# Mutating a minibinder against an actinomycete cupin

The target is a cupin from Actinomycetes.

Target sequence: MFTYAFFVPAGVWDPPHHHCADVHLIVLSGELRLGIGEEFTPSAAETFPSGRFLHVPAGRAHFDGAEVDTVLIGTAVGPWSTEYVSSAWAEGG

Starting minibinder: SGPRMYPITLKQLAKFMKDMSEAGKKDLSDEEKKEEMRDIIYEFFEDIGMDENDFSDATINNMVEDLFKMFN

A model of the two together, with the target as the first chain:
Amino acid sequence: MFTYAFFVPAGVWDPPHHHCADVHLIVLSGELRLGIGEEFTPSAAETFPSGRFLHVPAGRAHFDGAEVDTVLIGTAVGPWSTEYVSSAWAEGG
Amino acid sequence: SGPRMYPITLKQLAKFMKDMSEAGKKDLSDEEKKEEMRDIIYEFFEDIGMDENDFSDATINNMVEDLFKMFN
Repeated sequence: MFTYAFFVPAGVWDPPHHHCADVHLIVLSGELRLGIGEEFTPSAAETFPSGRFLHVPAGRAHFDGAEVDTVLIGTAVGPWSTEYVSSAWAEGG
Repeated sequence: SGPRMYPITLKQLAKFMKDMSEAGKKDLSDEEKKEEMRDIIYEFFEDIGMDENDFSDATINNMVEDLFKMFN
């Protein structure tokens, strides 16, 4: 298990992806935008202001970003990986 | 540019949280508490190796306001 600070610059988004491990986060400052699913729909993202806790289960596809500079504190166990949702979605879309 | 991850120790995090909690409990004006919280944030960023080019004064100002609400 390791602990980290994660800085998300304003206007930066990560398209739909998942991780091989559970992610536990606290929003230390700013606002995290996060939505669940395999389609990139930022307008549907939930808003997590400072002080909020969230858990993204291993394998759960999500997309996330920030409208203002955001600082997160998080923990994860084991090797870290990020797998983006298949390019087949981009071809169909 | 993109998001950056900074590995931290529990000791670094605990010191940061302890210093913030102590600052919020002081018999000081709101502005004096915020000045102390600003110093604590800069010390934390330096401790964890955050590059000064990765954040702005606006980032620090917002963080002071958020932490003041959290710890006051």

All structures and outcomes here are computed predictions, and no binding was measured in an experiment.

## 1. M63A

This mutant ranked about level with the starting design, which remained the running best. Met63, in the binder's third helix, had rested against target Leu28 and Ser29, whereas alanine only grazed Ser29. New contacts elsewhere, including binder Phe45 with target Val71, may have offset the loss.

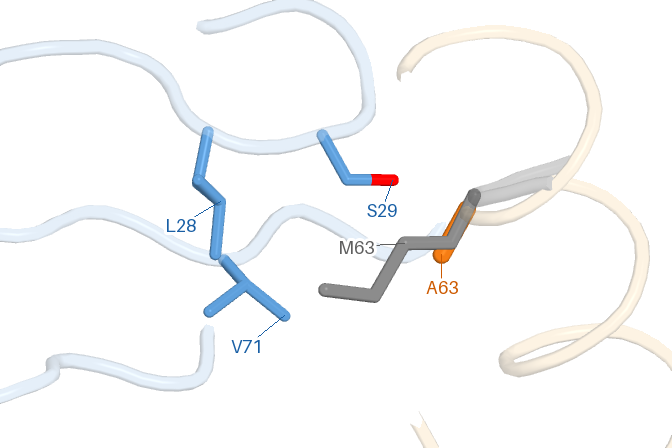
M63A near target Leu28, Ser29 and Val71, with the old side chain gray, the new one orange and target residues blue. The close-ups each come from a single predicted structure, whose polar contacts are dashed; the text follows the consensus of the predictions, so the two can differ.

## 2. Y6L

Y6L came out ahead in the prediction and became the running best. Position 6, on the binder's strand, kept its backbone hydrogen bond to target Ala5. Binder Phe55 gained contact with target Phe7, and binder Met63 traded target Leu28 for Val71. The smaller side chain may have let the surrounding residues settle differently.

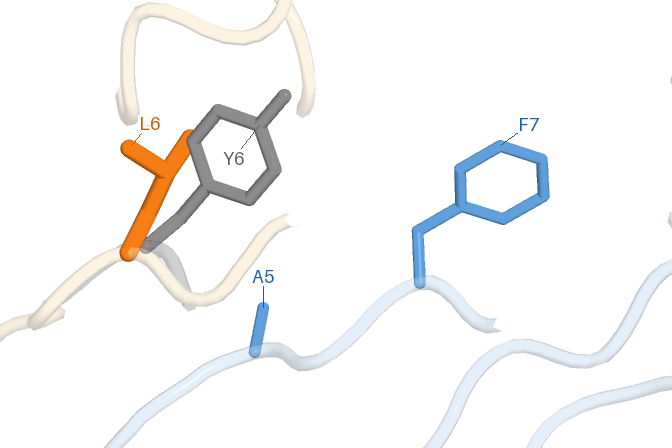
Y6L beside target Ala5 and Phe7.

## 3. P7I + D66N

The pair ranked far lower, and the binder could not be placed reliably. Binder Pro7 had only brushed target Thr3 and Tyr4, but Asp66, in the third helix, had hydrogen-bonded to target Ser29 and the Gly30 backbone while touching Ser50. Asparagine lacks the charge that makes aspartate a strong hydrogen-bond acceptor. That is a plausible cause, although replacing the proline could also have mattered.

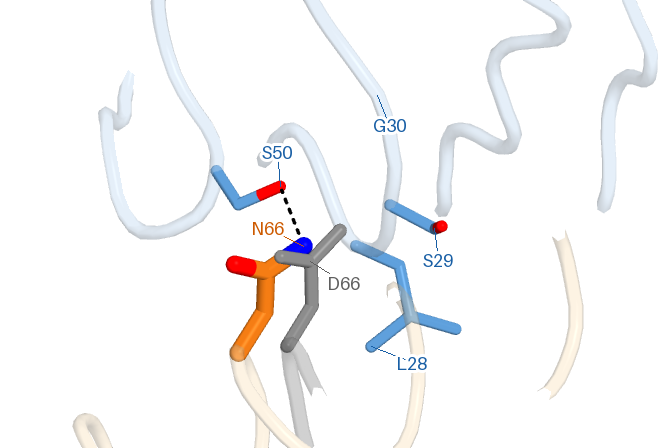
D66N with target Leu28, Ser29, Gly30 and Ser50.

## 4. M5L + I8V + F55T

This mutant fell behind the running best. Binder Leu5 still lay against target Tyr4 and Phe6. Val8 kept the backbone bond to target Thr3 and added contact with Ala5. The clearest loss was in a binder loop, where small, polar Thr55 gave up phenylalanine's contact with target Phe7, but no mutation was tested separately.

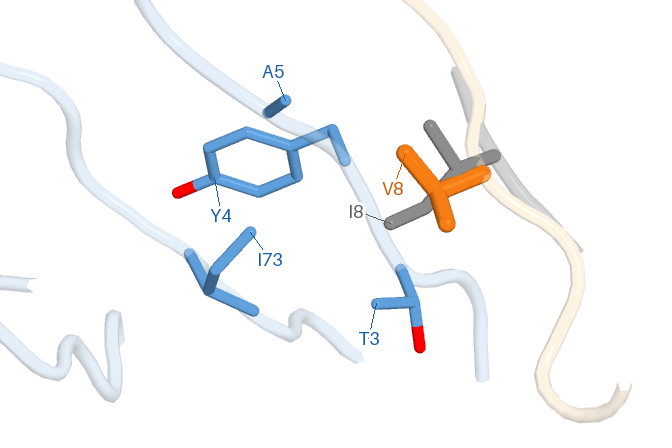
I8V among target Thr3, Tyr4, Ala5 and Ile73.

## 5. I48W + M50S + L67E

Together these ranked far lower. Trp48, in the binder's second helix, reached target Ala5 and Phe7, while Ser50 lost methionine's faint touch on Phe7. Binder Leu67 had nestled against target Leu28, which glutamate hardly reached. A charge beside that hydrophobic side chain was probably unfavorable, though the bulky tryptophan may also have disturbed the fit.

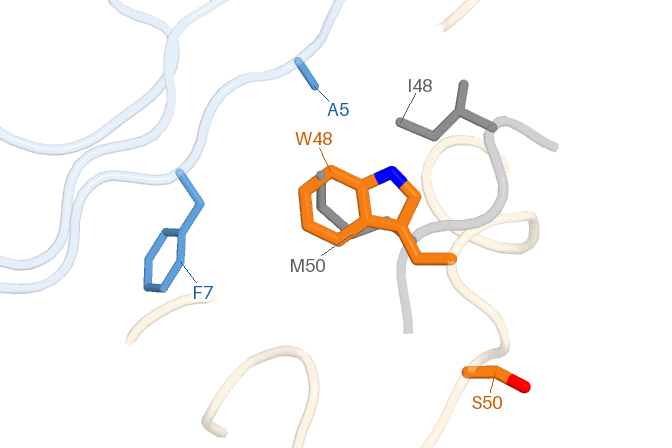
I48W and M50S near target Ala5 and Phe7, with the old binder laid onto the new pose.

## 6. P3M

The ranking was essentially unchanged, and the mutation was not kept. Pro3, in the loop before the binder's strand, had touched target Phe6, Pro9 and Val12. Methionine lost Pro9 but extended to Val8, Trp13 and Asp14. Covering more surface brought no predicted advantage.

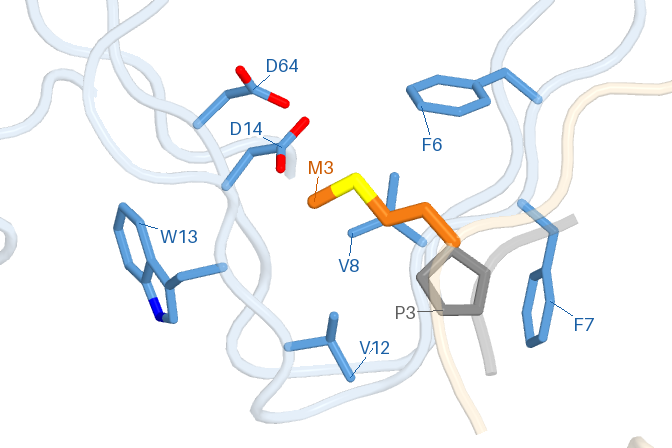
P3M with target Phe6, Val8, Val12, Trp13, Asp14 and their neighbors.

## 7. A14K + D66N

This combination came out far behind, with no dependable placement of the binder. Ala14, in the binder's first helix, had made no lasting target contact, while Asp66 had bonded to target Ser29 and Gly30. The mutation shared with mutant 3 was the likelier culprit, though an effect of lysine on the binder's fold could not be excluded.

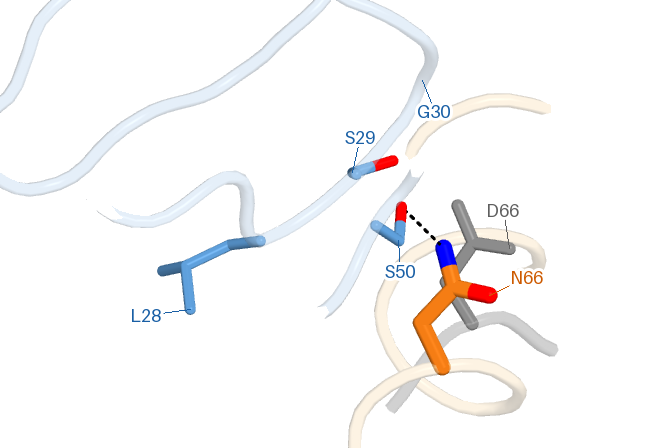
D66N beside target Ser29, Gly30, Leu28 and Ser50.

## 8. S1T

S1T ranked about the same, leaving the running best in place. Serine and threonine alike only skimmed target Pro9, so an extra methyl group at the binder's tip seemed to have little to act on.

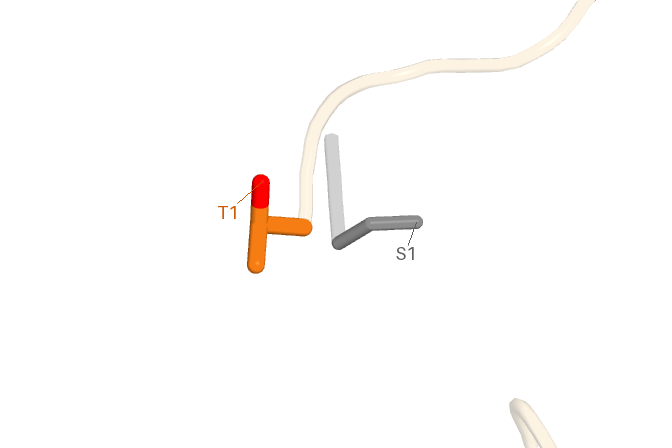
S1T, with no target residue close enough to draw.

## 9. L67G

The glycine mutant ranked lower. It removed the contact between binder Leu67 and target Leu28. Binder Met63 moved onto Leu28 and binder Leu10 met target Thr3, evidently without making up the difference. As in mutant 5, a hydrophobic partner for Leu28 seemed to matter here, although glycine can also destabilize a helix.

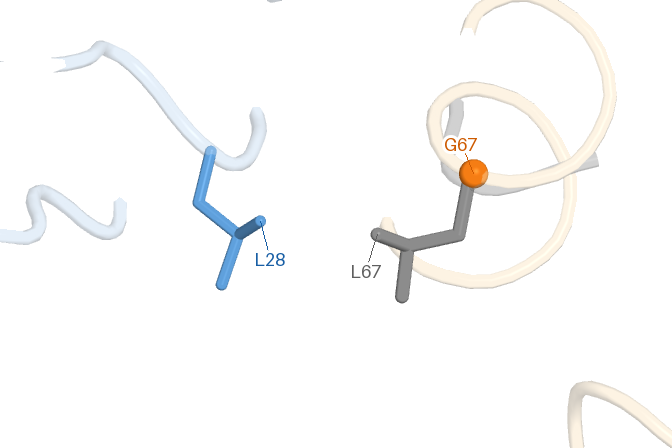
L67G opposite target Leu28.

## 10. P3R + R4K

This pair ranked higher and became the running best. Binder Arg3 retained proline's contacts with target Phe6 and Val12, lost Pro9, and formed a salt bridge with Asp14. Lys4 kept the backbone bond to target Phe7 but lost arginine's packing against it. Arginine plausibly suited position 3 because its long stem can cover hydrophobic surface while its tip meets an acid. Still, the gain belonged to both mutations together.

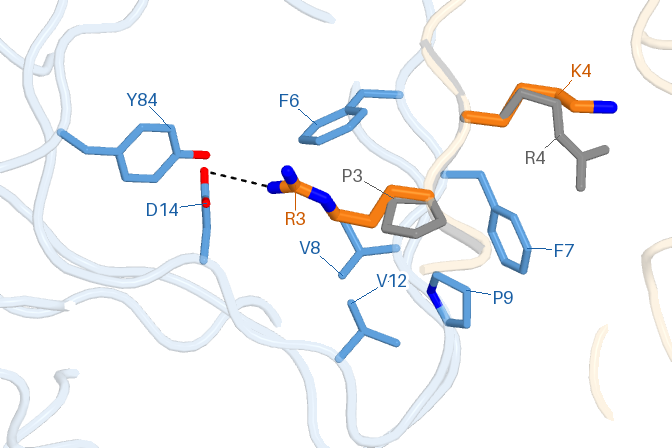
P3R and R4K with target Phe6, Phe7, Val12, Asp14 and nearby residues.

## 11. L6Y

Restoring tyrosine put the design behind the running best, in agreement with mutant 2. The backbone bond to target Ala5 persisted, and binder Arg3 gained a salt bridge to target Asp64. However, binder Met63 lost target Val71 and binder Met70 lost target Leu28, suggesting an indirect cost to the third helix's packing.

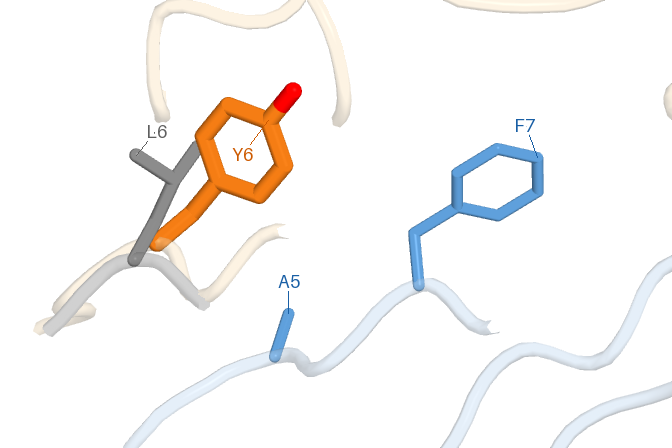
L6Y next to target Ala5 and Phe7.

## 12. K69R

K69R left the ranking about where it was and was not carried forward. Neither side chain at this position in the binder's third helix engaged the target steadily, and the charge stayed the same.

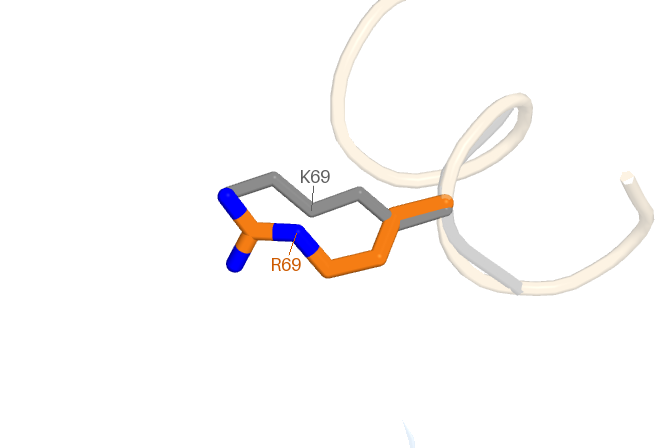
K69R, with no target residue near enough to show.

## 13. R3M + I8V

These mutations ranked far lower. Binder Met3 spread over target Val8 and Trp13 but could not form the salt bridge to Asp14. Val8 kept its backbone bond to target Thr3 and added Ala5, while binder Met70 lost target Leu28. The missing charge offered a likely explanation, though the shorter side chain at position 8 may have contributed.

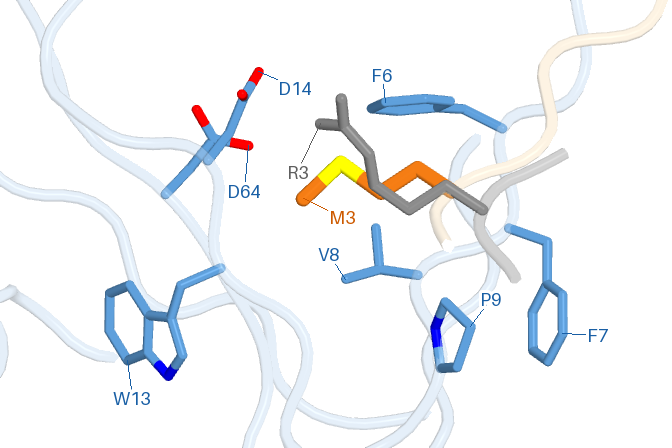
R3M near target Phe6, Val8, Trp13, Asp14 and surrounding residues.

## 14. L13V + D66N

The prediction put this mutant far behind and gave it no trustworthy binding position. Leu13, in the binder's first helix, had touched target Ile73, which a shorter valine might not reach. Binder Asp66, the partner of target Ser29 and Gly30, was again replaced. Every mutant containing D66N had fared this way despite different companions, which pointed to the aspartate without isolating it.

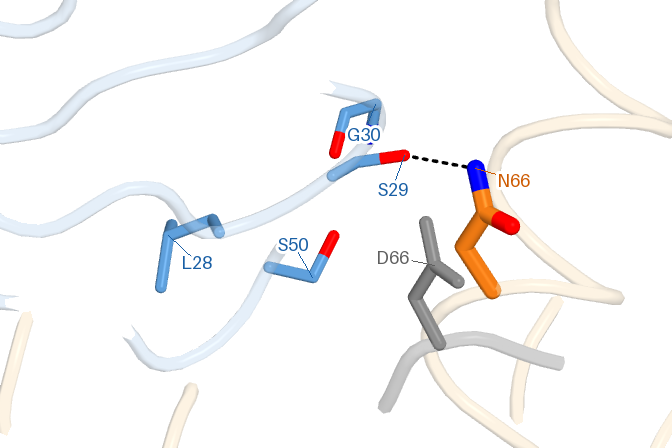
D66N facing target Leu28, Ser29, Gly30 and Ser50.

## 15. R3K + K4R

Swapping these neighbors ranked far lower. Binder Lys3 formed salt bridges with target Asp14 and Asp64 and traded Val12 for Val8. Arg4 kept the backbone bond to target Phe7 and regained packing against it. These contacts did not explain so large a drop, but a positive charge at position 3 was evidently not enough.

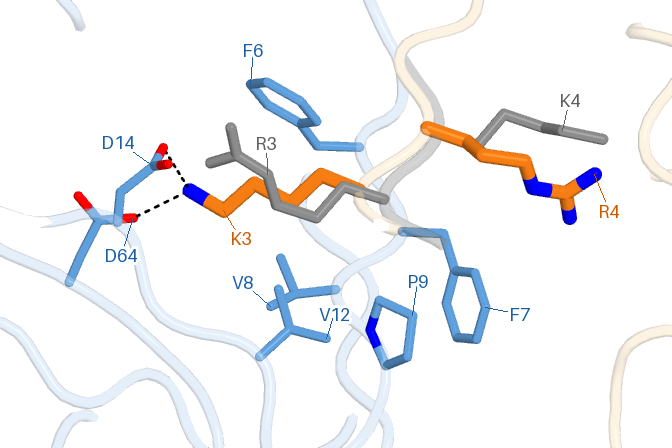
R3K and K4R with target Phe6, Phe7, Val12, Asp14, Asp64 and adjacent residues.

## 16. R3M + L6Y + I8V

This mutant came out behind the running best. Binder Tyr6 and Val8 preserved the backbone bonds to target Ala5 and Thr3, but Met3 again lacked the salt bridge to target Asp14. Binder Met63 and Met70 also lost target Val71 and Leu28, respectively. The drop was smaller than in mutant 13, hinting that tyrosine's effect depended on the rest of the sequence.

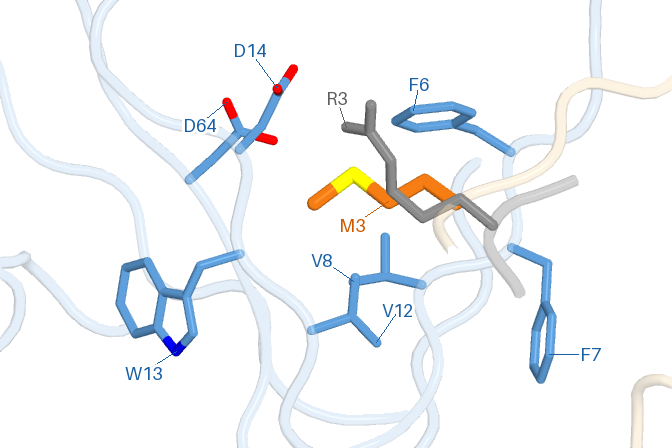
R3M alongside target Phe6, Val8, Val12, Trp13, Asp14 and their neighbors.

## 17. L6Y + T59S + N62R

This combination ranked higher and became the running best. Binder Tyr6 now lay against target Ala5 as well as bonding to its backbone. In the third helix, Ser59 preserved threonine's hydrogen bond to target Asp69, and Arg62 reached target Val68, where asparagine had only grazed Ser29. Binder Phe55 also gained target Val71. Since L6Y alone had ranked lower, the gain probably depended on one or both helix mutations.

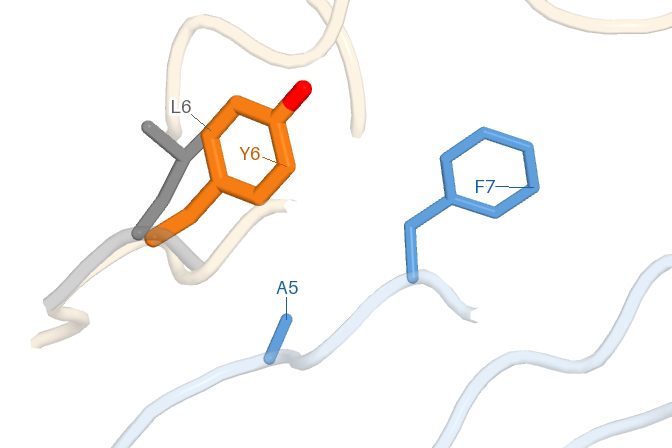
L6Y against target Ala5 and Phe7.

## The resulting design

Mutant 17 was the best overall, ranking far above the start with a confidently predicted interface. It carried P3R + R4K + T59S + N62R, with position 6 back at its original tyrosine.

Final sequence: SGRKMYPITLKQLAKFMKDMSEAGKKDLSDEEKKEEMRDIIYEFFEDIGMDENDFSDASINRMVEDLFKMFN

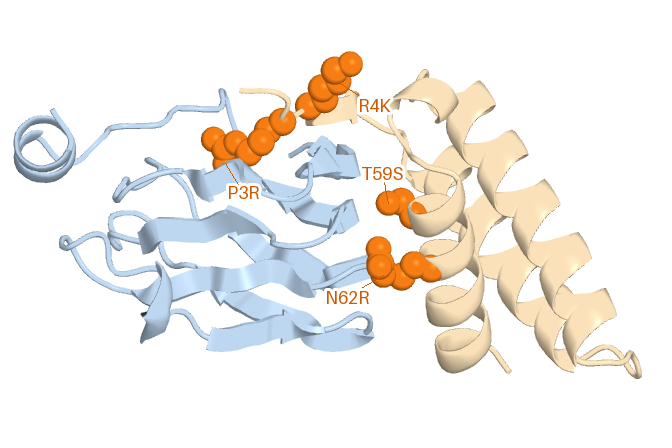
The whole final complex, with the target pale blue, the binder pale orange and side chains that differ from the start as orange spheres.

## What this target wants

The predictions favor a binder that pairs with the target's first strand, through backbone bonds from binder positions 4, 6 and 8 to target Phe7, Ala5 and Thr3. They favor arginine at position 3, reaching over target Phe6 and Val12 to Asp14, together with lysine at 4. Either leucine or tyrosine can serve at 6, depending on the other residues.

Hydrophobic side chains carry much of the remaining modelled interface. Binder Met5 covers target Tyr4 and Phe6, Leu13 meets Ile73, and Phe55 meets Phe7 and Val71. Binder Phe16, Met63, Leu67 and Met70 surround target Leu28, although position 63 tolerated alanine.

On the third helix, the predictions also favor aspartate at 66 for target Ser29, Gly30 and Ser50, and a small hydroxyl side chain at 59 for target Asp69. The best design pairs Ser59 with Arg62, which lies against target Val68.

They argue against glycine at 67 and against swapping Arg3 and Lys4. D66N, L67E, F55T, R3M and I8V also look risky, though each was tried only in combination. Conservative changes at positions 1 and 69 made little difference, and extra contacts did not reliably raise a design's rank.